# A minibinder on the strands and loops of a lipocalin-like protein

The surface this binder covered was a set of β-strands and neighboring loops, with a short stretch of helix at one side. It belonged to a lipocalin-like domain-containing protein from the Bacteroidota/Chlorobiota group, and it mixed hydrophobic side chains with polar and charged ones. All structures and outcomes here came from prediction, and none from an assay.

Target sequence: MIFNLIISLIIITLNEDVEKENLVGNWERVCLENDALGFQISHCNFFGDREMFINEWNYIEMTYKNGERRFYDYSLDGDKLKIFHKYNEEVNTNITIDGDTLIIESKEIYNEMMNRKFEAEYNRVYFVRDN

Starting binder, 71 residues: KIRVDLDPDVDIDDDFGLNNPNFLRAVLKELRKQAAEAIKEGDFELAAEIIKYIKKVKELLAEVIEELEKQ

In silico complex, binder last:
Amino acid sequence: MIFNLIISLIIITLNEDVEKENLVGNWERVCLENDALGFQISHCNFFGDREMFINEWNYIEMTYKNGERRFYDYSLDGDKLKIFHKYNEEVNTNITIDGDTLIIESKEIYNEMMNRKFEAEYNRVYFVRDN
Amino acid sequence: KIRVDLDPDVDIDDDFGLNNPNFLRAVLKELRKQAAEAIKEGDFELAAEIIKYIKKVKELLAEVIEELEKQ
């Protein structure tokens, strides 16, 4: 009985979906890393260079240091976050929320300027919750 | 294996990945530095690999600049 409860808790933890209420809010970008050019690239700025506001009506607002803003529609299904870009391009990501850290992972990067997708073995963007 | 850690002060115009000339220029600067170091150390196999990526990134940067000029 107790052993079966422990296994159930482990299974639940391993398959835990991301609740929209935990995703909604303000986030600060602190790092990104990928291999889209064929080698490892990282950029970390722990003073934040992007503020991300995610609302409950499926909108993401990115605010730059210079006050420019970009908007994206999104949909959330479990741990899968689909981000909608220009030209009806969709980017599928998997997300993890670990305390105050949001990790957005994908195997592709969409460049809107070029209307072109770049494949990667990994692409990770790290955000910290902005309280 | 080649790794580029960009200066935190680089202005990247990328929300979820790779997209802009400032980012690509910073990558090129670091790759050129690493190629020069590899040549100085006599690691010509590594240098050749880095030079291959320099060419790839330069071509991508040219495409991005061309797209910007159309705006």

The binder's short strand paired with the backbone of target Gln40 and Ser42. A long loop then crossed target His43, Arg29 and Ile109, and two helices covered target Phe39 and reached toward Met113. Each candidate was built on, and compared with, the best design so far, called the reference. Every change was made in the binder.

## The binder's strand and long loop

The first candidate combined R3E and L18I. Arg3 had rested against target Gln40, and Leu18 against target Ile109. Against the reference, this variant lost on predicted affinity. Glu3 and Ile18 kept those partners, and Ile18 added target Asn34, but binder Asp15 no longer lay against target Tyr64. Either the charge reversal or the new branching in the loop could have been responsible.

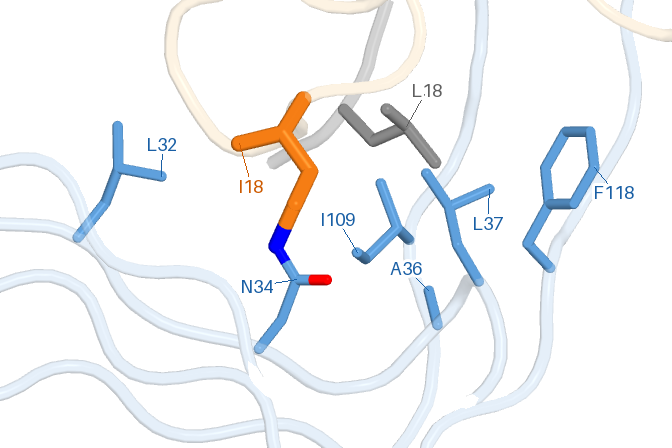
L18I near target Asn34, Leu37 and Ile109, with the old side chain gray, the new one orange and target residues blue. Each close-up shows one of several predicted models, with close polar atoms joined by dashes; the discussion ignores those that don't recur across predictions.

Next came V4T with Y53L. Val4 had paired with the target strand and touched target Phe39, while Tyr53, in the second helix, had covered target Gly38 and Phe39 and hydrogen-bonded to the Gly38 backbone. According to the model, the pair likely weakened binding greatly. Thr4 kept valine's contacts, and Leu53 kept only Phe39. A polar hydroxyl beside that ring may have been costly, but neither change was tested alone.

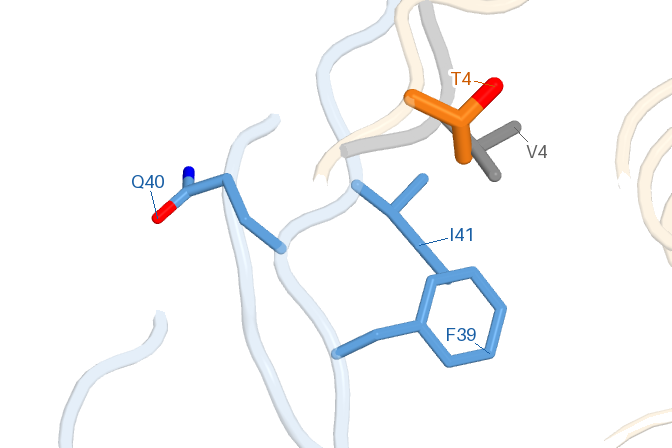
V4T beside target Phe39, Gln40 and Ile41.

F16Y and N19G both altered the long loop. Phe16 had sat against target Tyr72, Ile83 and His85, with a backbone hydrogen bond to Asn123, and the backbone of Asn19 had bonded to target Asn111. Predicted target engagement improved, and this candidate became the reference. Tyr16 now lay on target Ile109, Asn123 and Val125, while Gly19 made little contact. Binder Asp14 gained a hydrogen bond to target Asn111, though Asp13 lost its salt bridge to target Arg70. Glycine's flexibility and the added hydroxyl may together have let the loop settle differently.

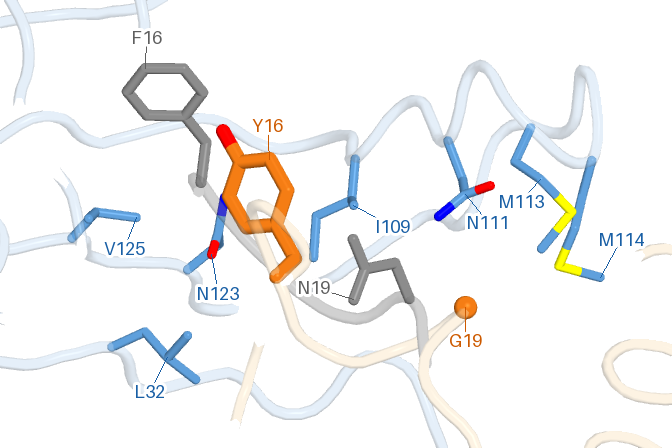
F16Y and N19G near target Ile109, Asn111, Asn123 and Val125, with the old binder laid onto the new pose.

V10K was paired with F23E. The backbone of Val10 had bonded to target His43, and Phe23, in the first helix, had covered target Leu32 and Ile41. This variant lost heavily on predicted affinity. Lys10 only grazed target Lys65, and Glu23 hydrogen-bonded to His43 but left both hydrophobic partners. Several other loop contacts disappeared too. Putting a carboxylate over a greasy patch was a plausible cause, although Lys10 may have contributed.

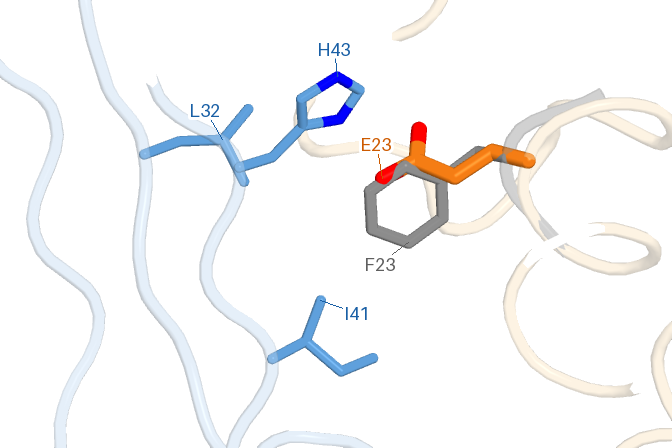
F23E beside target Leu32, Ile41 and His43.

R3Y alone replaced the arginine lying against target Gln40. By the model's account, it likely had no real effect on binding. Tyr3 kept Gln40 and added a hydrogen bond to target Ser42, perhaps too exposed to water to be worth much. The reference kept Arg3.

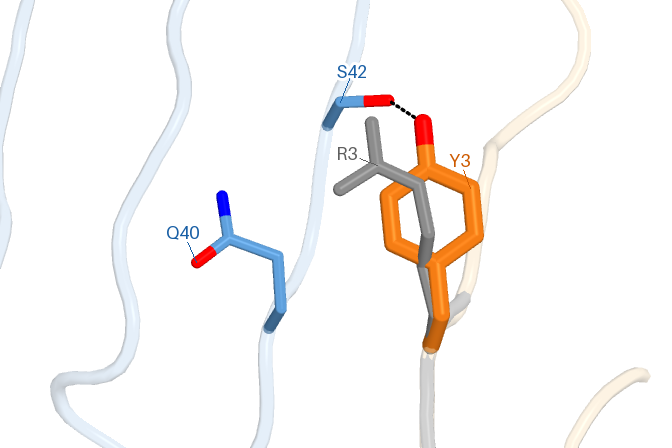
R3Y beside target Gln40 and Ser42.

## The Lys65 loop and the cover over Phe39

Another candidate carried D13E and V57M. Asp13 had touched target Lys65 and bonded to its backbone, while Val57 had sat on target Phe39. Predicted engagement fell relative to the reference. Glu13 left Lys65 and merely brushed target Arg50 and Tyr64. Met57 added target Leu37, but binder Lys56 lost its hydrogen bond to that residue's backbone. Either longer side chain may have disturbed a close fit.

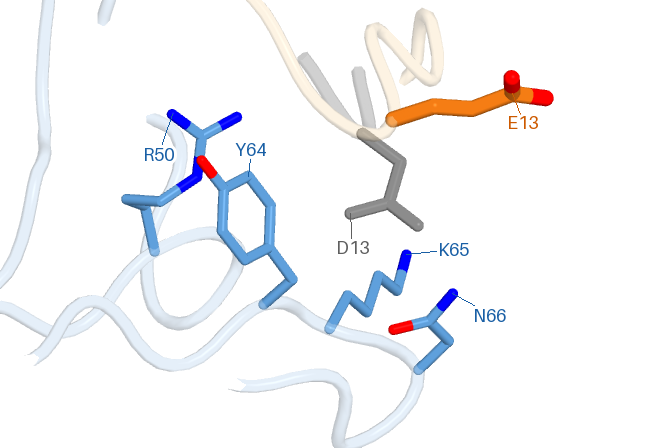
D13E near target Arg50, Tyr64 and Lys65.

D11T and L31E replaced an aspartate salt-bridged to target Lys65 and a leucine resting on target Phe39. This variant lost by a wide margin on predicted affinity. The model could not place the binder reliably, so no new contacts could be read. Losing the ion pair and forcing a charge against an aromatic ring were both possible explanations.

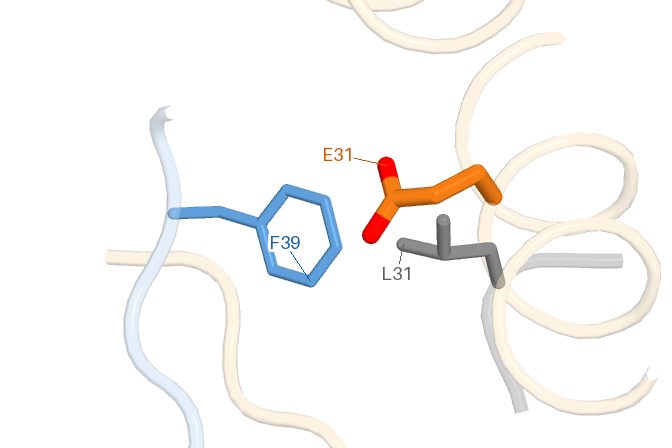
L31E beside target Phe39.

Y53F removed the hydroxyl from the tyrosine that covered target Gly38 and Phe39 and bonded to the Gly38 backbone. The model suggested that binding was likely unchanged. Phe53 still covered both residues, so the missing hydrogen bond appeared dispensable. The reference stayed as it was.

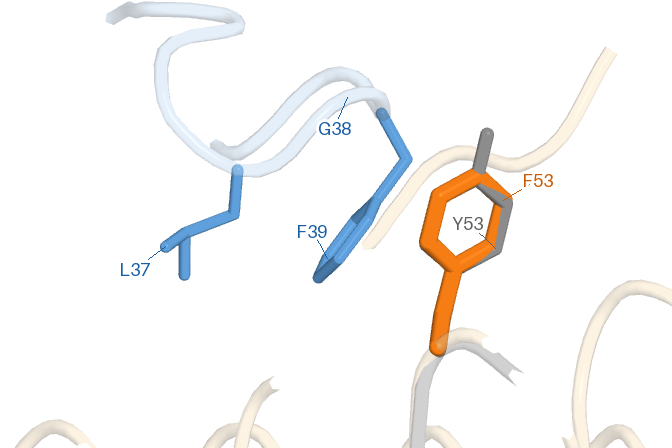
Y53F beside target Leu37, Gly38 and Phe39.

## Along the target from Leu37 to His43

L6S came with K56W. Leu6 had lain against target Ile41 and His43 and paired with the Ser42 backbone, while Lys56 had touched target Leu37 and bonded to its backbone. Predicted engagement was reduced. Trp56 kept lysine's contacts. Ser6 gained a hydrogen bond to His43 but gave up Ile41, and binder Asp5 lost its bond to Ser42. Uncovering Ile41 seemed a reasonable explanation, though the bulky tryptophan could not be excluded.

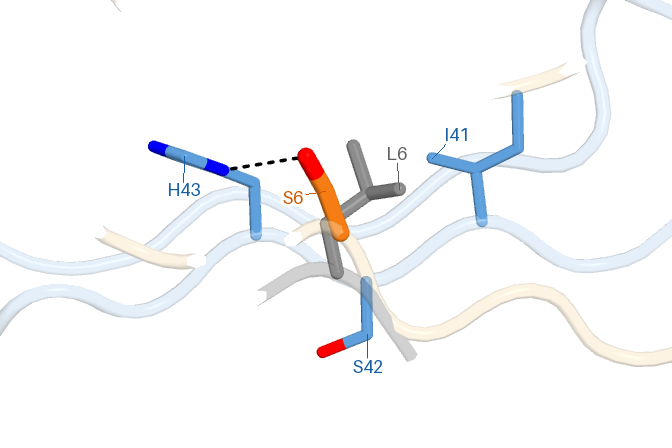
L6S beside target Ile41, Ser42 and His43.

K56R then changed only the lysine at target Leu37. It tied with the reference on predicted affinity and was not retained. Arg56 made the same contact and hydrogen bond, as might be expected of another long, positively charged side chain.

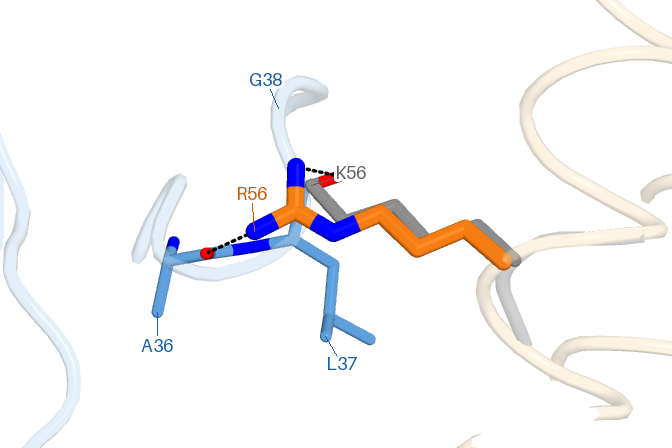
K56R beside target Ala36, Leu37 and Gly38.

R3I put a branched hydrophobic residue in place of the arginine at target Gln40. In the model, this likely left binding as it was. Ile3 hardly reached Gln40, which suggested that this side-chain contact mattered little. Arg3 remained.

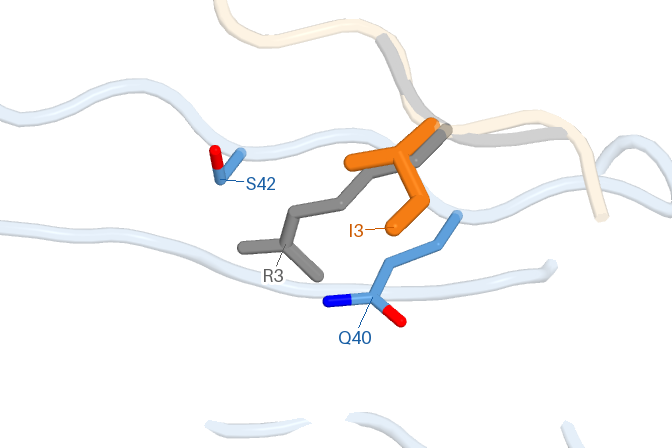
R3I near target Gln40 and Ser42.

D5E lengthened the aspartate that hydrogen-bonded to target Ser42. Predicted engagement was comparable to that of the reference, which kept Asp5. Glu5 lost the bond and only skimmed Ser42. Water can readily replace such a bond at a protein's surface, which may explain the indifference.

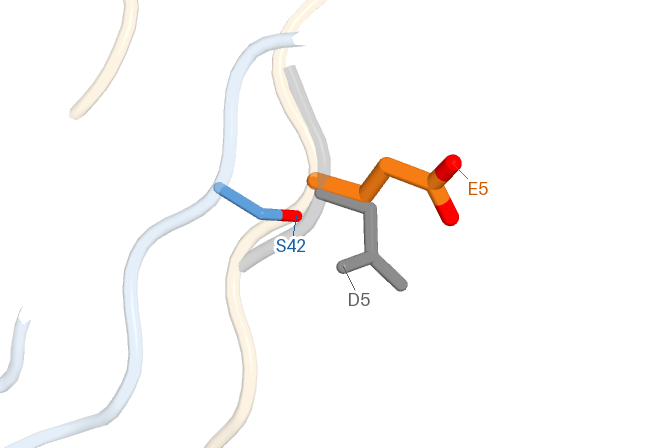
D5E beside target Ser42.

I12S was combined with Y53Q. Ile12 had lain on target Leu32 and His43, and Tyr53 on target Gly38 and Phe39. The variant tied on predicted affinity and was set aside. Ser12 hydrogen-bonded to target Arg29, His43 and Asp49, while Gln53 kept only Phe39. Binder Asp14 gained a salt bridge to target Arg70 as Asp15 lost one to target Arg50. New polar contacts may have roughly offset what was given up.

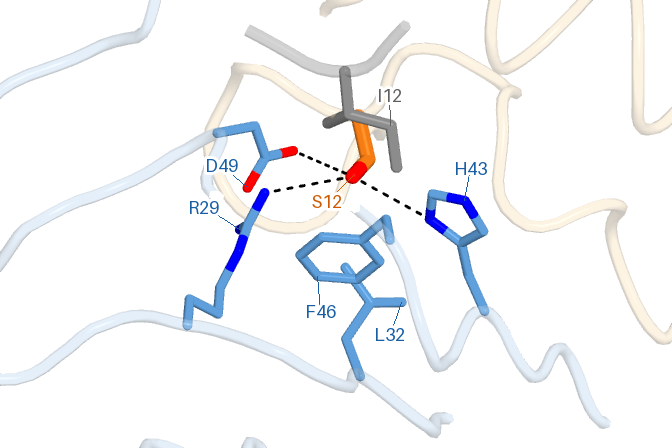
I12S among target Arg29, Leu32, His43 and Asp49.

R3E returned with Y53G, replacing the arginine at target Gln40 and the tyrosine over target Gly38 and Phe39. The model indicated that the pair likely diminished binding. Glu3 and Gly53 made only faint contact with Gln40 and Phe39, respectively. Glycine tends to destabilize helices and offered no side chain to cover the ring. However, R3E had now appeared in two weaker candidates, so it too was suspect.

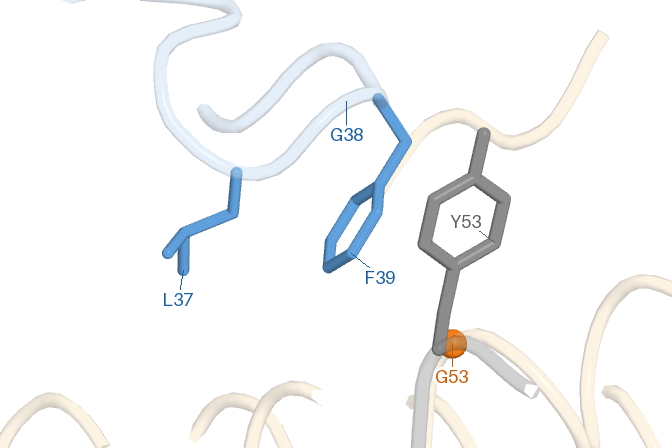
Y53G near target Leu37, Gly38 and Phe39.

Y53A by itself trimmed that same tyrosine over target Gly38 and Phe39 to a methyl group. Predicted engagement held about level, and the reference was unchanged. Ala53 lost Gly38 but still touched Phe39. A small, helix-friendly residue was apparently enough here.

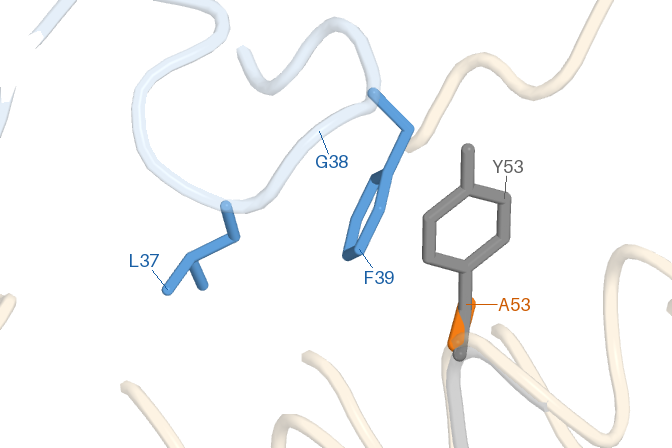
Y53A near target Leu37, Gly38 and Phe39.

R3S shortened the arginine at target Gln40. It tied on predicted affinity and was not carried forward. Ser3 scarcely met Gln40. With tyrosine, isoleucine and serine all tolerated, the strand probably relied on its backbone pairing much more than on this side chain.

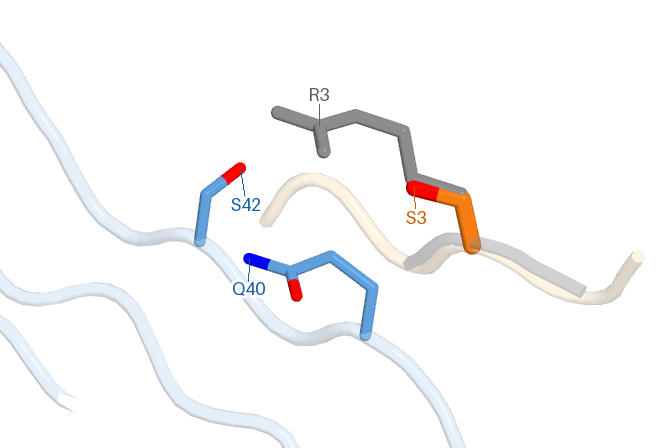
R3S near target Gln40 and Ser42.

## Around Leu32 and His43

F23W enlarged the ring that covered target Leu32 and Ile41. From what the model showed, it likely enhanced binding, and this candidate became the reference. Trp23 gave up Leu32 but kept Ile41 and hydrogen-bonded to target His43. Nearby, binder Pro8 settled against target Asn45 and Val10 against His43. Glu23 had also bonded to His43, so the advantage of the indole probably lay in offering that bond while still covering Ile41.

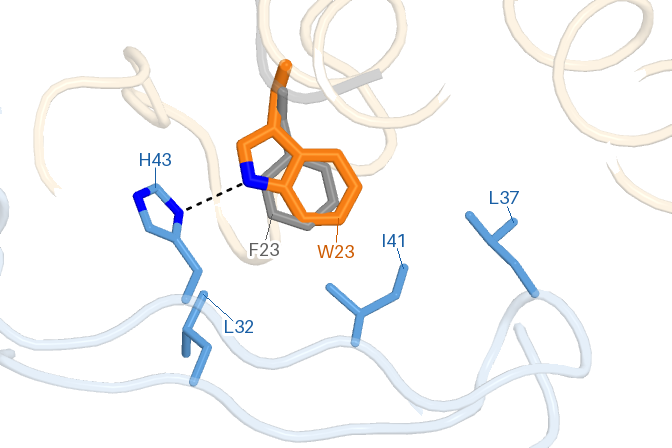
F23W beside target Leu32, Leu37, Ile41 and His43.

I12F was then paired with Y53A. In the new reference, Ile12 had touched target Leu32, His43 and Asp49, and Tyr53 still lay over target Gly38 and Phe39. Predicted engagement improved, and both changes were kept. Phe12 lay among target Arg29, Leu32, His43 and Phe46, with a backbone hydrogen bond to Arg50, while Ala53 touched Phe39. The gain came although binder Asp15 lost its salt bridges to target Arg50 and Arg70. Since Y53A alone had been neutral on the previous reference, the larger ring filling this site was the likelier cause.

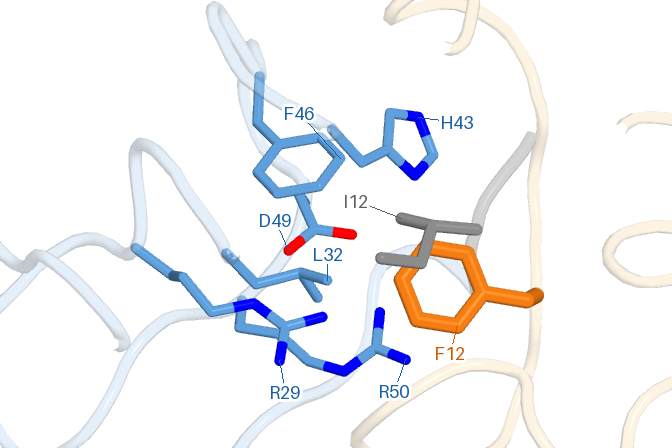
I12F among target Arg29, Leu32, His43, Phe46 and Arg50.

## The whole interface

That candidate was the best overall. It carried I12F, F16Y, N19G, F23W and Y53A, its modelled interface was confident, and it was predicted to bind far better than the starting design.

Final binder: KIRVDLDPDVDFDDDYGLGNPNWLRAVLKELRKQAAEAIKEGDFELAAEIIKAIKKVKELLAEVIEELEKQ

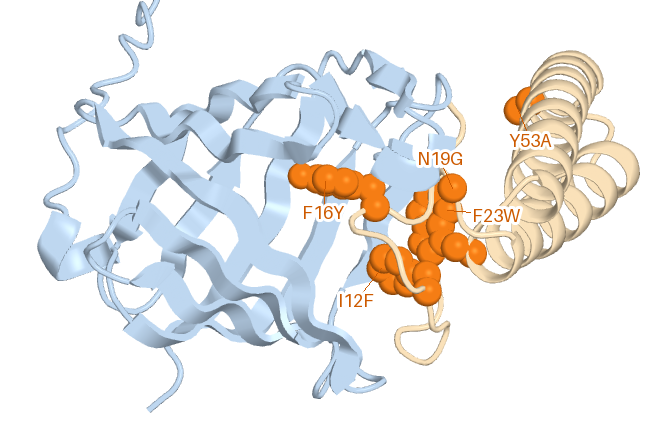
The final complex, with the target pale blue, the binder pale orange and side chains that differ from the start as orange spheres.

The predictions favored a backbone-paired strand along target Gln40 and Ser42, flanked by hydrophobic cover. Binder Ile2, Val4, Val27, Leu31 and Val57 surrounded target Phe39, and Leu6 lay on target Ile41. The preferred additions were aromatic: tryptophan at position 23 to cover Ile41 and bond to His43, and phenylalanine at 12 to reach Leu32 and Phe46. Tyrosine at 16, against target Ile109 and Val125, was favored together with glycine at 19.

Positions 3, 5, 53 and 56 allowed some freedom, and gaining or losing an isolated hydrogen bond on the strand or at position 53 made little predicted difference. The predictions argued against polar or charged residues at positions 4, 6, 23 and 31, where the binder covered Phe39 and Ile41. They also gave reason for caution with lysine at 10, loss of the aspartates at 11 and 13, glutamate at 3 and glycine at 53. All these warnings came from paired changes, so they applied most firmly to the combinations tested.